A helix methionine and the glutamate beside it marked the heart of this site on a DeoR family transcriptional regulator from Paracoccaceae. The binder was a nanobody. All structures and binding effects described here were predicted by a model, and none should be taken as an experimental result.

Target: MSVGKKGVRQSKLLSYLKESGYESLEQLATKLSVSEQTIRRDITELDQKKLARRTHGGVAFLGGLDSQDYLRRRFESKNTKQRIAQRVAEMVSDGDSIFLDAGTTCVAVAEALNVRENLKIVTYNLGAVIALKDRTDFTMAIPGGFIRHIDGSVIGDFSTDFIRRFHFDVAVISASGIDTDGIMGDDNHWEVVNVRTVMELSARTVLALDSSKFYRAGLVPLGPISDVDALVTDTLPDGNLREILLQGTDTKISE

Starting nanobody: QVQLVESGGALVQPGGSLRLSCAASGFTVSSTSMRWYRQAPGKEREWVAAIFAGGGITTYEDSVKGRFTISRDDARNTVYLQMNSLKPEDTAVYYCAAKIFPRYYDVSDVKSNRHWGQGTQVTVSS

Co-folded model of the target and the binder:
């Protein structure tokens, strides 16, 4: 094998791993049209360079310093978000006007809303738009403005003014965390202003939040959990917060 | 000080009608989105209807669409729920609610921004 062929193959291998996070040796061998023995040799070299990690059943992308525990949590979080999203979609009726907040949980909710018909959706979440763009029975609106690359949100002064032109049957919001006192929080003030505006414009508000966000203070307090009509999550926390959530809002478990 | 007082709950026969009132003080109902909720015995509180600030656009939970009508009287600062074609499943305590966020941010004492009345009992039975 020439030096160029090995280098090209290892670059493709890393690209597959980077995109998927994890691949079996068999899948990699198939995708690259080489033997599993060749893949094992490549992974040994990449592991020595800390670019990939050999695991029990396959290969994980390290992305420099990422650990196997980090990758496992990412896969678990994706499935968790899908289950939360399906539970949220059950609370939405055909023909509803919906607001979808920023974040990957709300992208999962958009994907789950494919089971509905004739929705009217307003969002500043580009991922949610992409998930539903082929649904010609959905009316979708998104503000103009600047793109925040971290999460694909459309931001700027126009977003709040744009949102005020609508009313919603259901708003699906997210948060960066709920602290020990049951206070929802976000990362910055304009997010809080937008979410509060949406809650005023919505008949019902649903917080979609996975359990990794419990016992975490946001940089900017949004409000107590009692401000929302429902919390949809994968599991309840232990301790004081459990009682606050159960007493404060209609808490629904996705599983 | 925000106050909401519901009245008009009663025992009615199936197919009957009832009108609930929610008298508000401490804020203006025409500039606030007002909502009705209900809670049946042993169940979680559920949203029923909303009337939005300004133009008075209304929306309803599916099971009450076409039977219930939310309205308001700005002069009396009062919200109503007209309930027609009542069913046994409509039996619940009915609550009026408003969300009122503070104009200025206060992180030191964040309390609930949703205000509730004490509720009025509606019973539909033969």
């Amino acid at each position: 094998m020439s030096v160029g062929k090995k280098g090209v193959r290892q670059s493709k291998l890393l690209s597959y791993l980077k995109e998927s996070g994890y691949e079996s040796l068999e899948q990699l061998a198939t995708k690259l049209s080489v033997s599993e023995q060749t893949i094992r040799r490549d992974i040994t070299e990449l592991d020595q360079k800390k670019l990939a990690r050999r695991t029990h059943g396959g290969v994980a992308f390290l992305g420099g310093l990422d650990s196997q525990d980090y990758l496992r949590r990412r896969f678990e979080s994706k499935n968790t978000k899908q289950r939360i999203a399906q539970r949220v979609a059950e609370m939405v009726s055909d023909g509803d006007s919906i607001f979808l907040d920023a974040g990957t949980t709300c992208v999962a909710v958009a994907e789950a809303l494919n089971v509905r018909e004739n929705l009217k959706i307003v969002t500043y979440n580009l991922g949610a738009v992409i998930a539903l763009k082929d649904r010609t029975d959905f009316t979708m609106a998104i503000p103009g403005g600047f793109i925040r690359h971290i999460d694909g949100s459309v931001i700027g002064d126009f977003s709040t003014d744009f949102i005020r032109r609508f009313h919603f049957d259901v708003a699906v919001i997210s948060a960066s965390g709920i602290d020990t006192d049951g206070i929802m929080g976000d990362d910055n003030h304009w997010e809080v202003v937008n979410v509060r505006t949406v809650m005023e414009l919505s008949a019902r508000t649903v917080l979609a939040l996975d359990s990794s966000k419990f016992y975490r203070a946001g940089l900017v307090p949004l409000g107590p959990i009692s401000d929302v009509d429902a919390l949809v999550t994968d599991t309840l926390p232990d301790g004081n917060l459990r009682e606050i959530l159960l007493q404060g809002t209609d808490t629904k478990i996705s599983e | 000080q925000v106050q909401l007082v519901e009245s008009g709950g009663a025992l009615v026969q199936p197919g009957g009608s009832l009108r609930l009132s929610c008298a508000a003080s401490g804020f203006t109902v025409s500039s606030t989105s007002m909502r009705w909720y209900r809670q049946a015995p042993g169940k979680e509180r559920e949203w029923v209807a909303a009337i939005f600030a300004g133009g008075g656009i209304t929306t309803y939970e599916d099971s009450v669409k076409g039977r219930f009508t939310i309205s308001r009287d700005d002069a009396r600062n009062t919200v109503y729920l007209q309930m027609n074609s009542l069913k046994p499943e409509d039996t619940a305590v009915y609550y009026c609610a408003a969300k009122i966020f503070p104009r200025y941010y206060d992180v030191s004492d964040v309390k609930s921004n949703r205000h509730w009345g004490q509720g009025t009992q509606v019973t539909v039975s033969s």

Numbering is sequential along each chain and follows no antibody scheme. At the start, binder F101 lay against that pair, target M199 and E200, while binder S33 and R35 hydrogen-bonded to the backbone where the helix ran into a loop. Each step was compared with the parent, the best design up to that point.

Step 1 changed F to L at position 52, T to K at 59, V to I at 107 and S to F at 112, giving a far poorer predicted binder. In the parent, F52 covered target H167 and L201 through A203, V107 touched P221, and T59 and S112 hydrogen-bonded to D169 and S226, respectively. The variant could not be placed reliably, and no single mutation could be blamed.

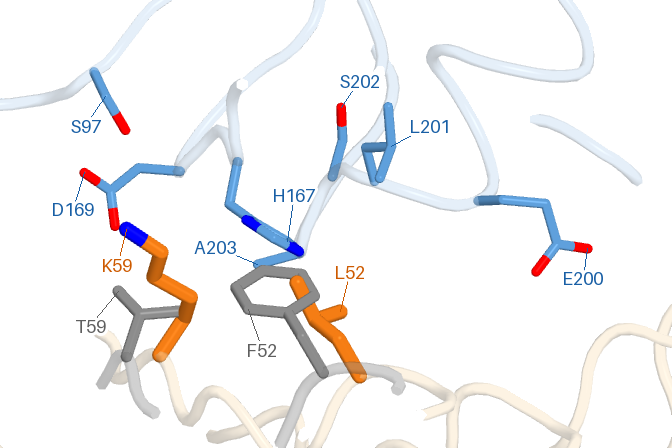
F to L at 52 and T to K at 59 near target H167, D169 and L201, with old side chains gray, new ones orange and target residues blue. The close-ups each come from a single predicted structure, whose polar contacts are dashed; the description keeps to bonds found in a majority of the models.

Step 2 combined F to N at position 52, Y to P at 105, V to W at 107 and R to I at 114, and was far inferior by the score. Its binding geometry was uncertain. The mutations removed the F52 ring, the Y105 ring that lay on target R196, V220 and P221, and the charge that paired R114 with target D229. Any of these losses could have mattered.

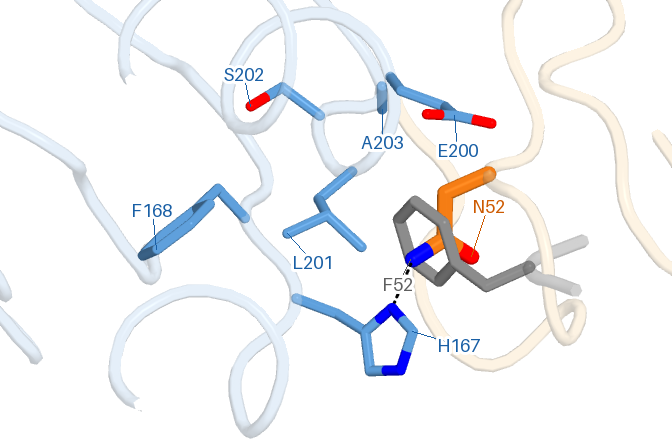
F to N at 52 beside target H167, L201, S202 and A203.

In step 3, F to L at position 101 was predicted to weaken binding. The phenylalanine had spanned target R196, M199 and E200. Leucine is also hydrophobic but may cover that helix face less well, although there was no dependable pose to confirm this.

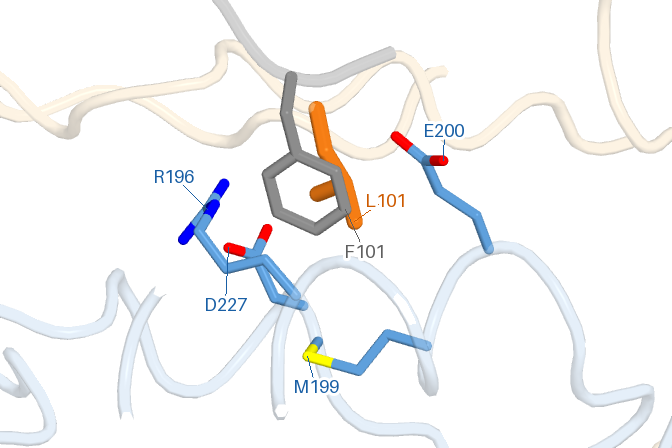
F to L at 101 with target R196, M199 and E200.

Step 4, R to S at position 35, gave a better predicted binder, which became the parent. The arginine had hydrogen-bonded to the backbone of target M199, E200, S202 and A203, whereas serine made no lasting contact. Binder K99 now bonded to the M199 and S202 backbone, giving up target T205. Elsewhere in CDR3, F101 reached target D227, the P102 backbone bonded to R196, and Y104 met H189. R35 and K99 may have crowded like charges into one spot, a strain that serine would relieve.

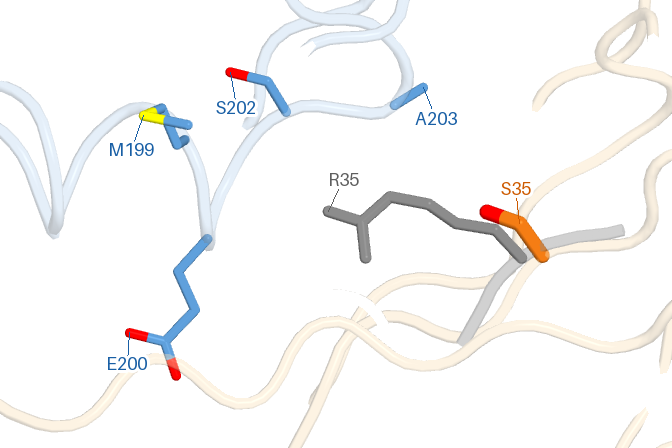
R to S at 35 facing target M199, E200, S202 and A203.

Step 5 made G to S at position 55, K to F at 99, F to A at 101 and K to G at 111. By the model, the variant was much less likely to bind, and no trustworthy complex emerged. Binder G55 and K111 had made little or no contact, so the likelier causes were the loss of K99's backbone bonds and of F101's cover over target R196, M199 and D227.

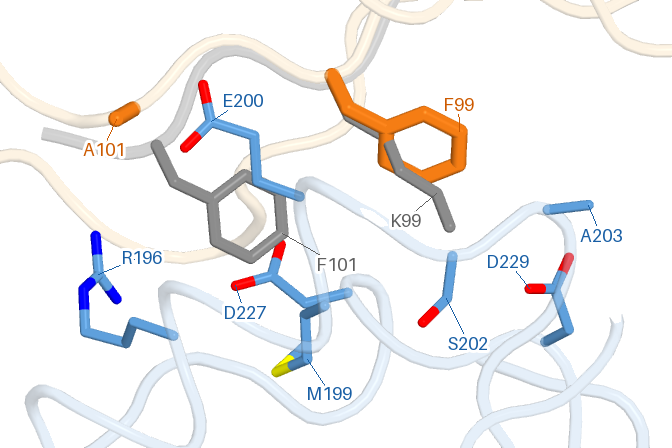
K to F at 99 and F to A at 101, laid onto the parent's pose near target R196, M199 and S202.

Step 6 tested K to F at position 99 alone, and it too was far inferior by the score. The model found no reliable placement. Phenylalanine's side chain cannot donate hydrogen bonds, so with serine at binder position 35, the backbone of target M199 and S202 was probably left without a partner. The ring's bulk may also have fitted poorly.

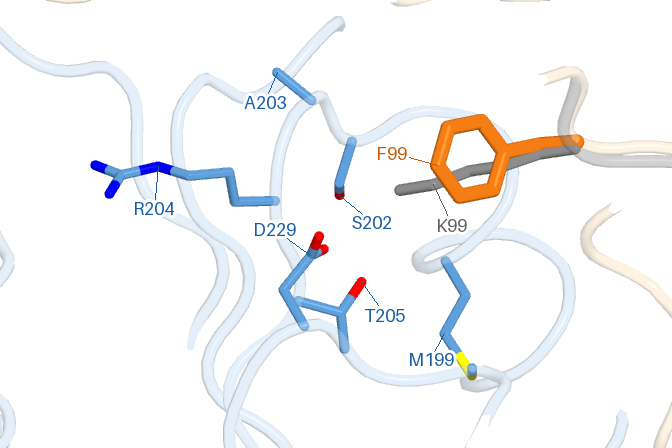
K to F at 99, overlaid on the parent's pose beside target M199, S202 and T205.

Step 7 brought A to H at position 53, Y to T at 104, Y to Q at 105 and R to W at 114, together predicted to weaken binding greatly. In the parent, Y104 rested on target H189, Y105 lay across I183 and L222 through P224, and R114 formed a salt bridge with D229. A53 only grazed target H167. Losing both tyrosines and the charge was a plausible cause, but the variant's pose was unresolved.

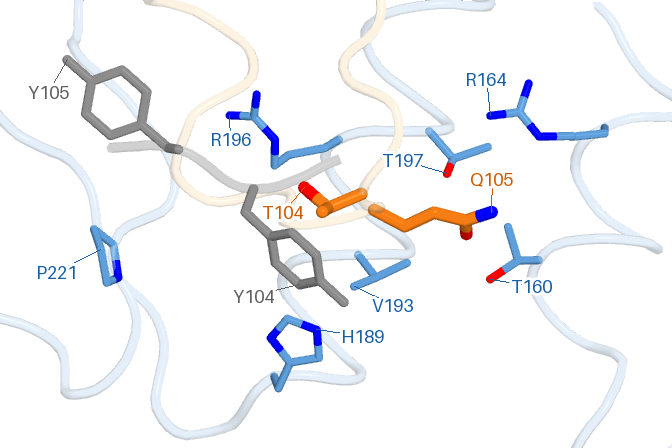
Y to Q at 105 and Y to T at 104, placed on the parent's pose near target H189, R196 and P221.

In step 8, S to T at position 33 was superior by the score and was carried forward. Threonine kept serine's hydrogen bond to the backbone of target E200, which also gained packing from binder K99 and a bond from the F101 backbone. The added methyl group may have helped settle the loops around this glutamate.

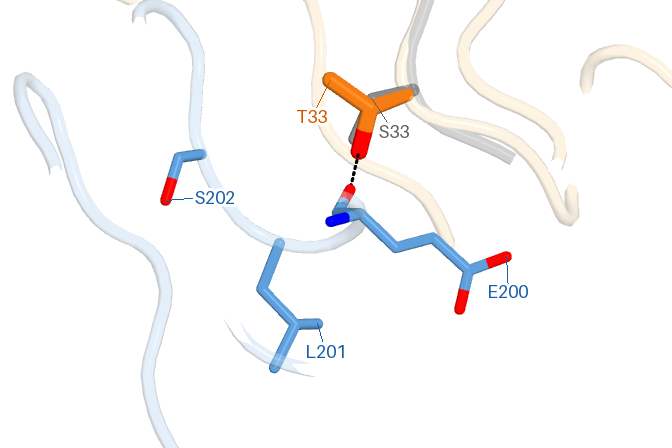
S to T at 33 next to target E200, L201 and S202.

Step 9, A to P at position 53, was predicted to strengthen binding and supplied the next parent. Both residues merely brushed target H167, so direct contact did not explain the gain. Binder Y105 moved from target I183 to R196 and V110 took up I183, while the bonds from F101 to target E200 and from S112 to target S226 were lost. Proline may have stiffened CDR2 in a useful shape.

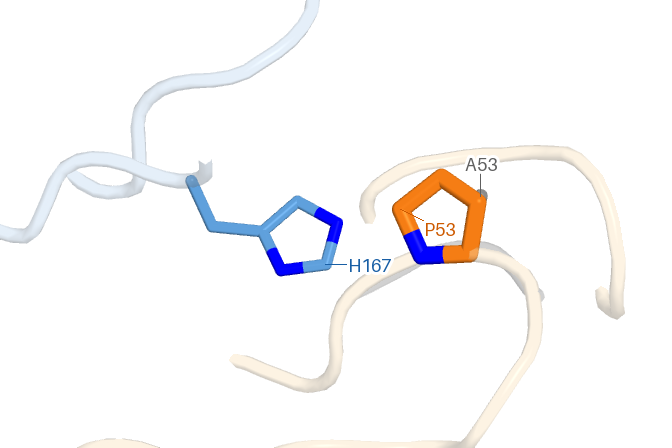
A to P at 53 beside target H167.

Step 10 changed S to R at position 35, K to L at 99, V to P at 107 and S to D at 112. The result was more likely to bind, by the model, and all four mutations were kept. R35 again bonded to the backbone of target M199, S202 and A203, while L99 sat against M199 and D227. P107 had only a light hold on target P221, and D112 lost the serine's bond to D227. Binder F101 regained its bond to E200, and Y105 spread onto H189 and V220. No mutation was isolated, but the pattern suggested a division of labor, with arginine serving the backbone and leucine adding packing without a competing charge.

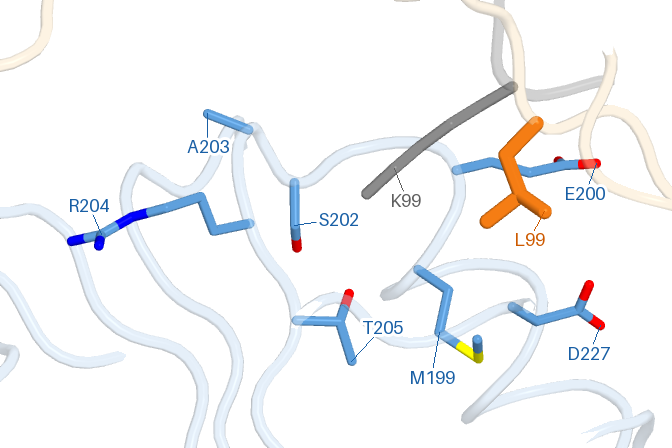
K to L at 99 among target M199, S202 and D227.

Step 11 joined T to Y at position 33, R to H at 35, F to W at 101 and V to T at 110, yielding a much poorer predicted binder with no credible pose. Larger rings at 33 and 101 may have crowded target E200, and histidine lacks arginine's reach. Threonine also added polarity where V110 had met target I183 and P221. These effects could not be separated.

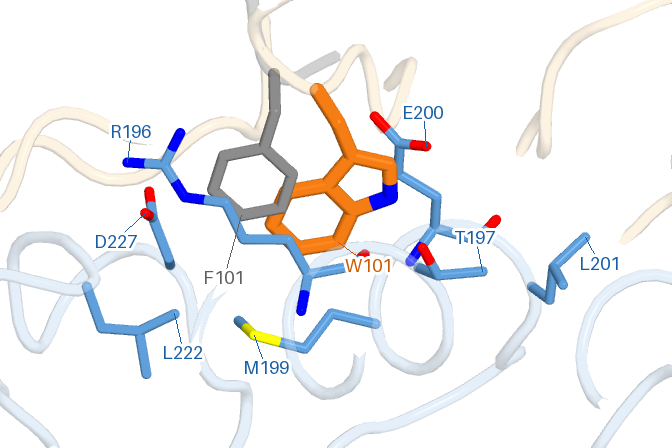
F to W at 101, laid onto the parent's pose by target R196, M199 and E200.

Step 12 tried F to L at position 101 in the newer parent, and the variant was inferior by the score. Leucine still touched target R196 and E200 but lost M199 and the backbone bond to E200. Binder Y105 slid from target H189, R196 and V220 to I183, and new contacts from P102 and Y104 did not compensate. As in step 3, the broad, flat ring appeared to suit this helix better.

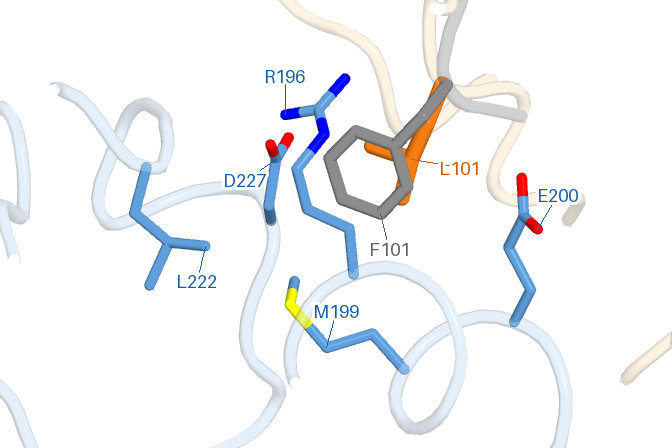
F to L at 101 against target R196, M199, E200 and L222.

In step 13, R to L at position 35 was predicted to weaken binding sharply. Leucine made no stable contact in place of the bonds to target M199, S202 and A203. The nanobody shifted, and its L99 came away from M199 and D227. Unlike in step 4, there was no lysine at 99 to take over, which probably explained the opposite outcome.

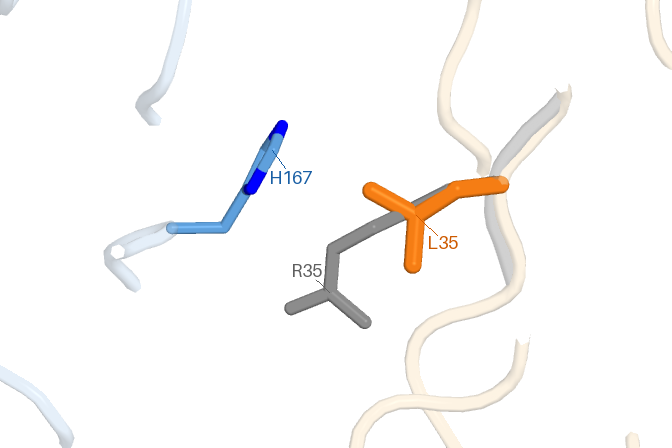
R to L at 35 with target H167, the old binder laid onto the new pose.

Step 14, T to G at position 33, left the design less likely to bind, by the model. Glycine lost the hydrogen bond to the target E200 backbone. Binder R35 picked up that backbone and D112 bonded to target S226, but this apparently did not replace a small hydroxyl side chain. Glycine may also have loosened CDR1.

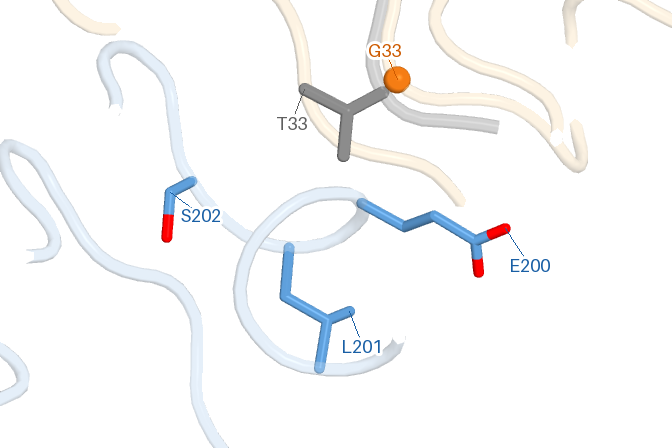
T to G at 33 near target E200, L201 and S202.

Step 15 changed R to T at position 35 and gave a far poorer predicted binder, which the model could not dock with confidence. Threonine can donate a hydrogen bond but was probably too short to reach the backbone of target M199, S202 and A203, and binder L99 could not stand in.

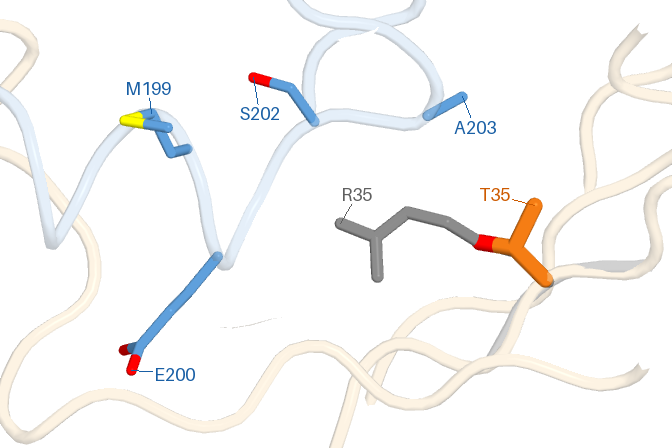
R to T at 35, overlaid on the parent's pose facing target M199, S202 and A203.

The best design overall came from step 10 and was far superior to the start by the score. It differed from the start in carrying T33, P53, L99, P107 and D112.

Final nanobody: QVQLVESGGALVQPGGSLRLSCAASGFTVSSTTMRWYRQAPGKEREWVAAIFPGGGITTYEDSVKGRFTISRDDARNTVYLQMNSLKPEDTAVYYCAALIFPRYYDPSDVKDNRHWGQGTQVTVSS

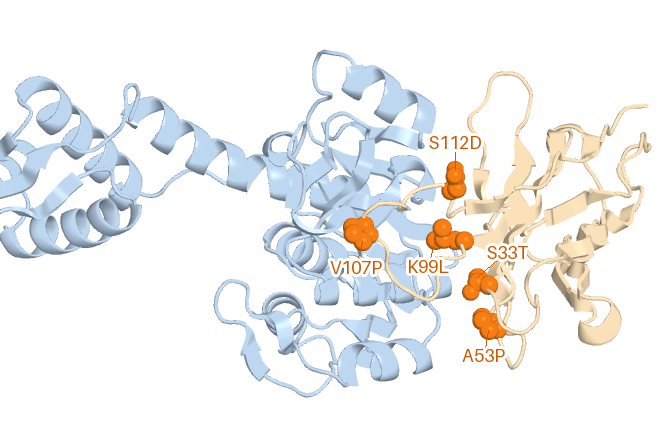
The whole final complex, with the target pale blue, the binder pale orange and side chains that differ from the start as orange spheres.

Above all, the predictions favored one long, positively charged hydrogen-bond donor for the target backbone from M199 to A203. Binder K99 served when position 35 was serine, and the best design paired R35 with a hydrophobic L99. They also favored phenylalanine at 101 over target R196, M199 and E200, threonine at 33 for the E200 backbone, and proline at 53.

Around this core, the modelled interface used aromatic F52 and Y105 for packing, nonpolar V110 against target I183 and P221, T59 for a bond to D169, and R114 opposite D229. These were changed only in groups, so their separate worth remained uncertain. Binder Y37, W47 and N113 also made contacts but were never varied. The things to avoid, by the model, were positive charges at both 35 and 99, a long donor at neither, leucine at 101 and glycine at 33.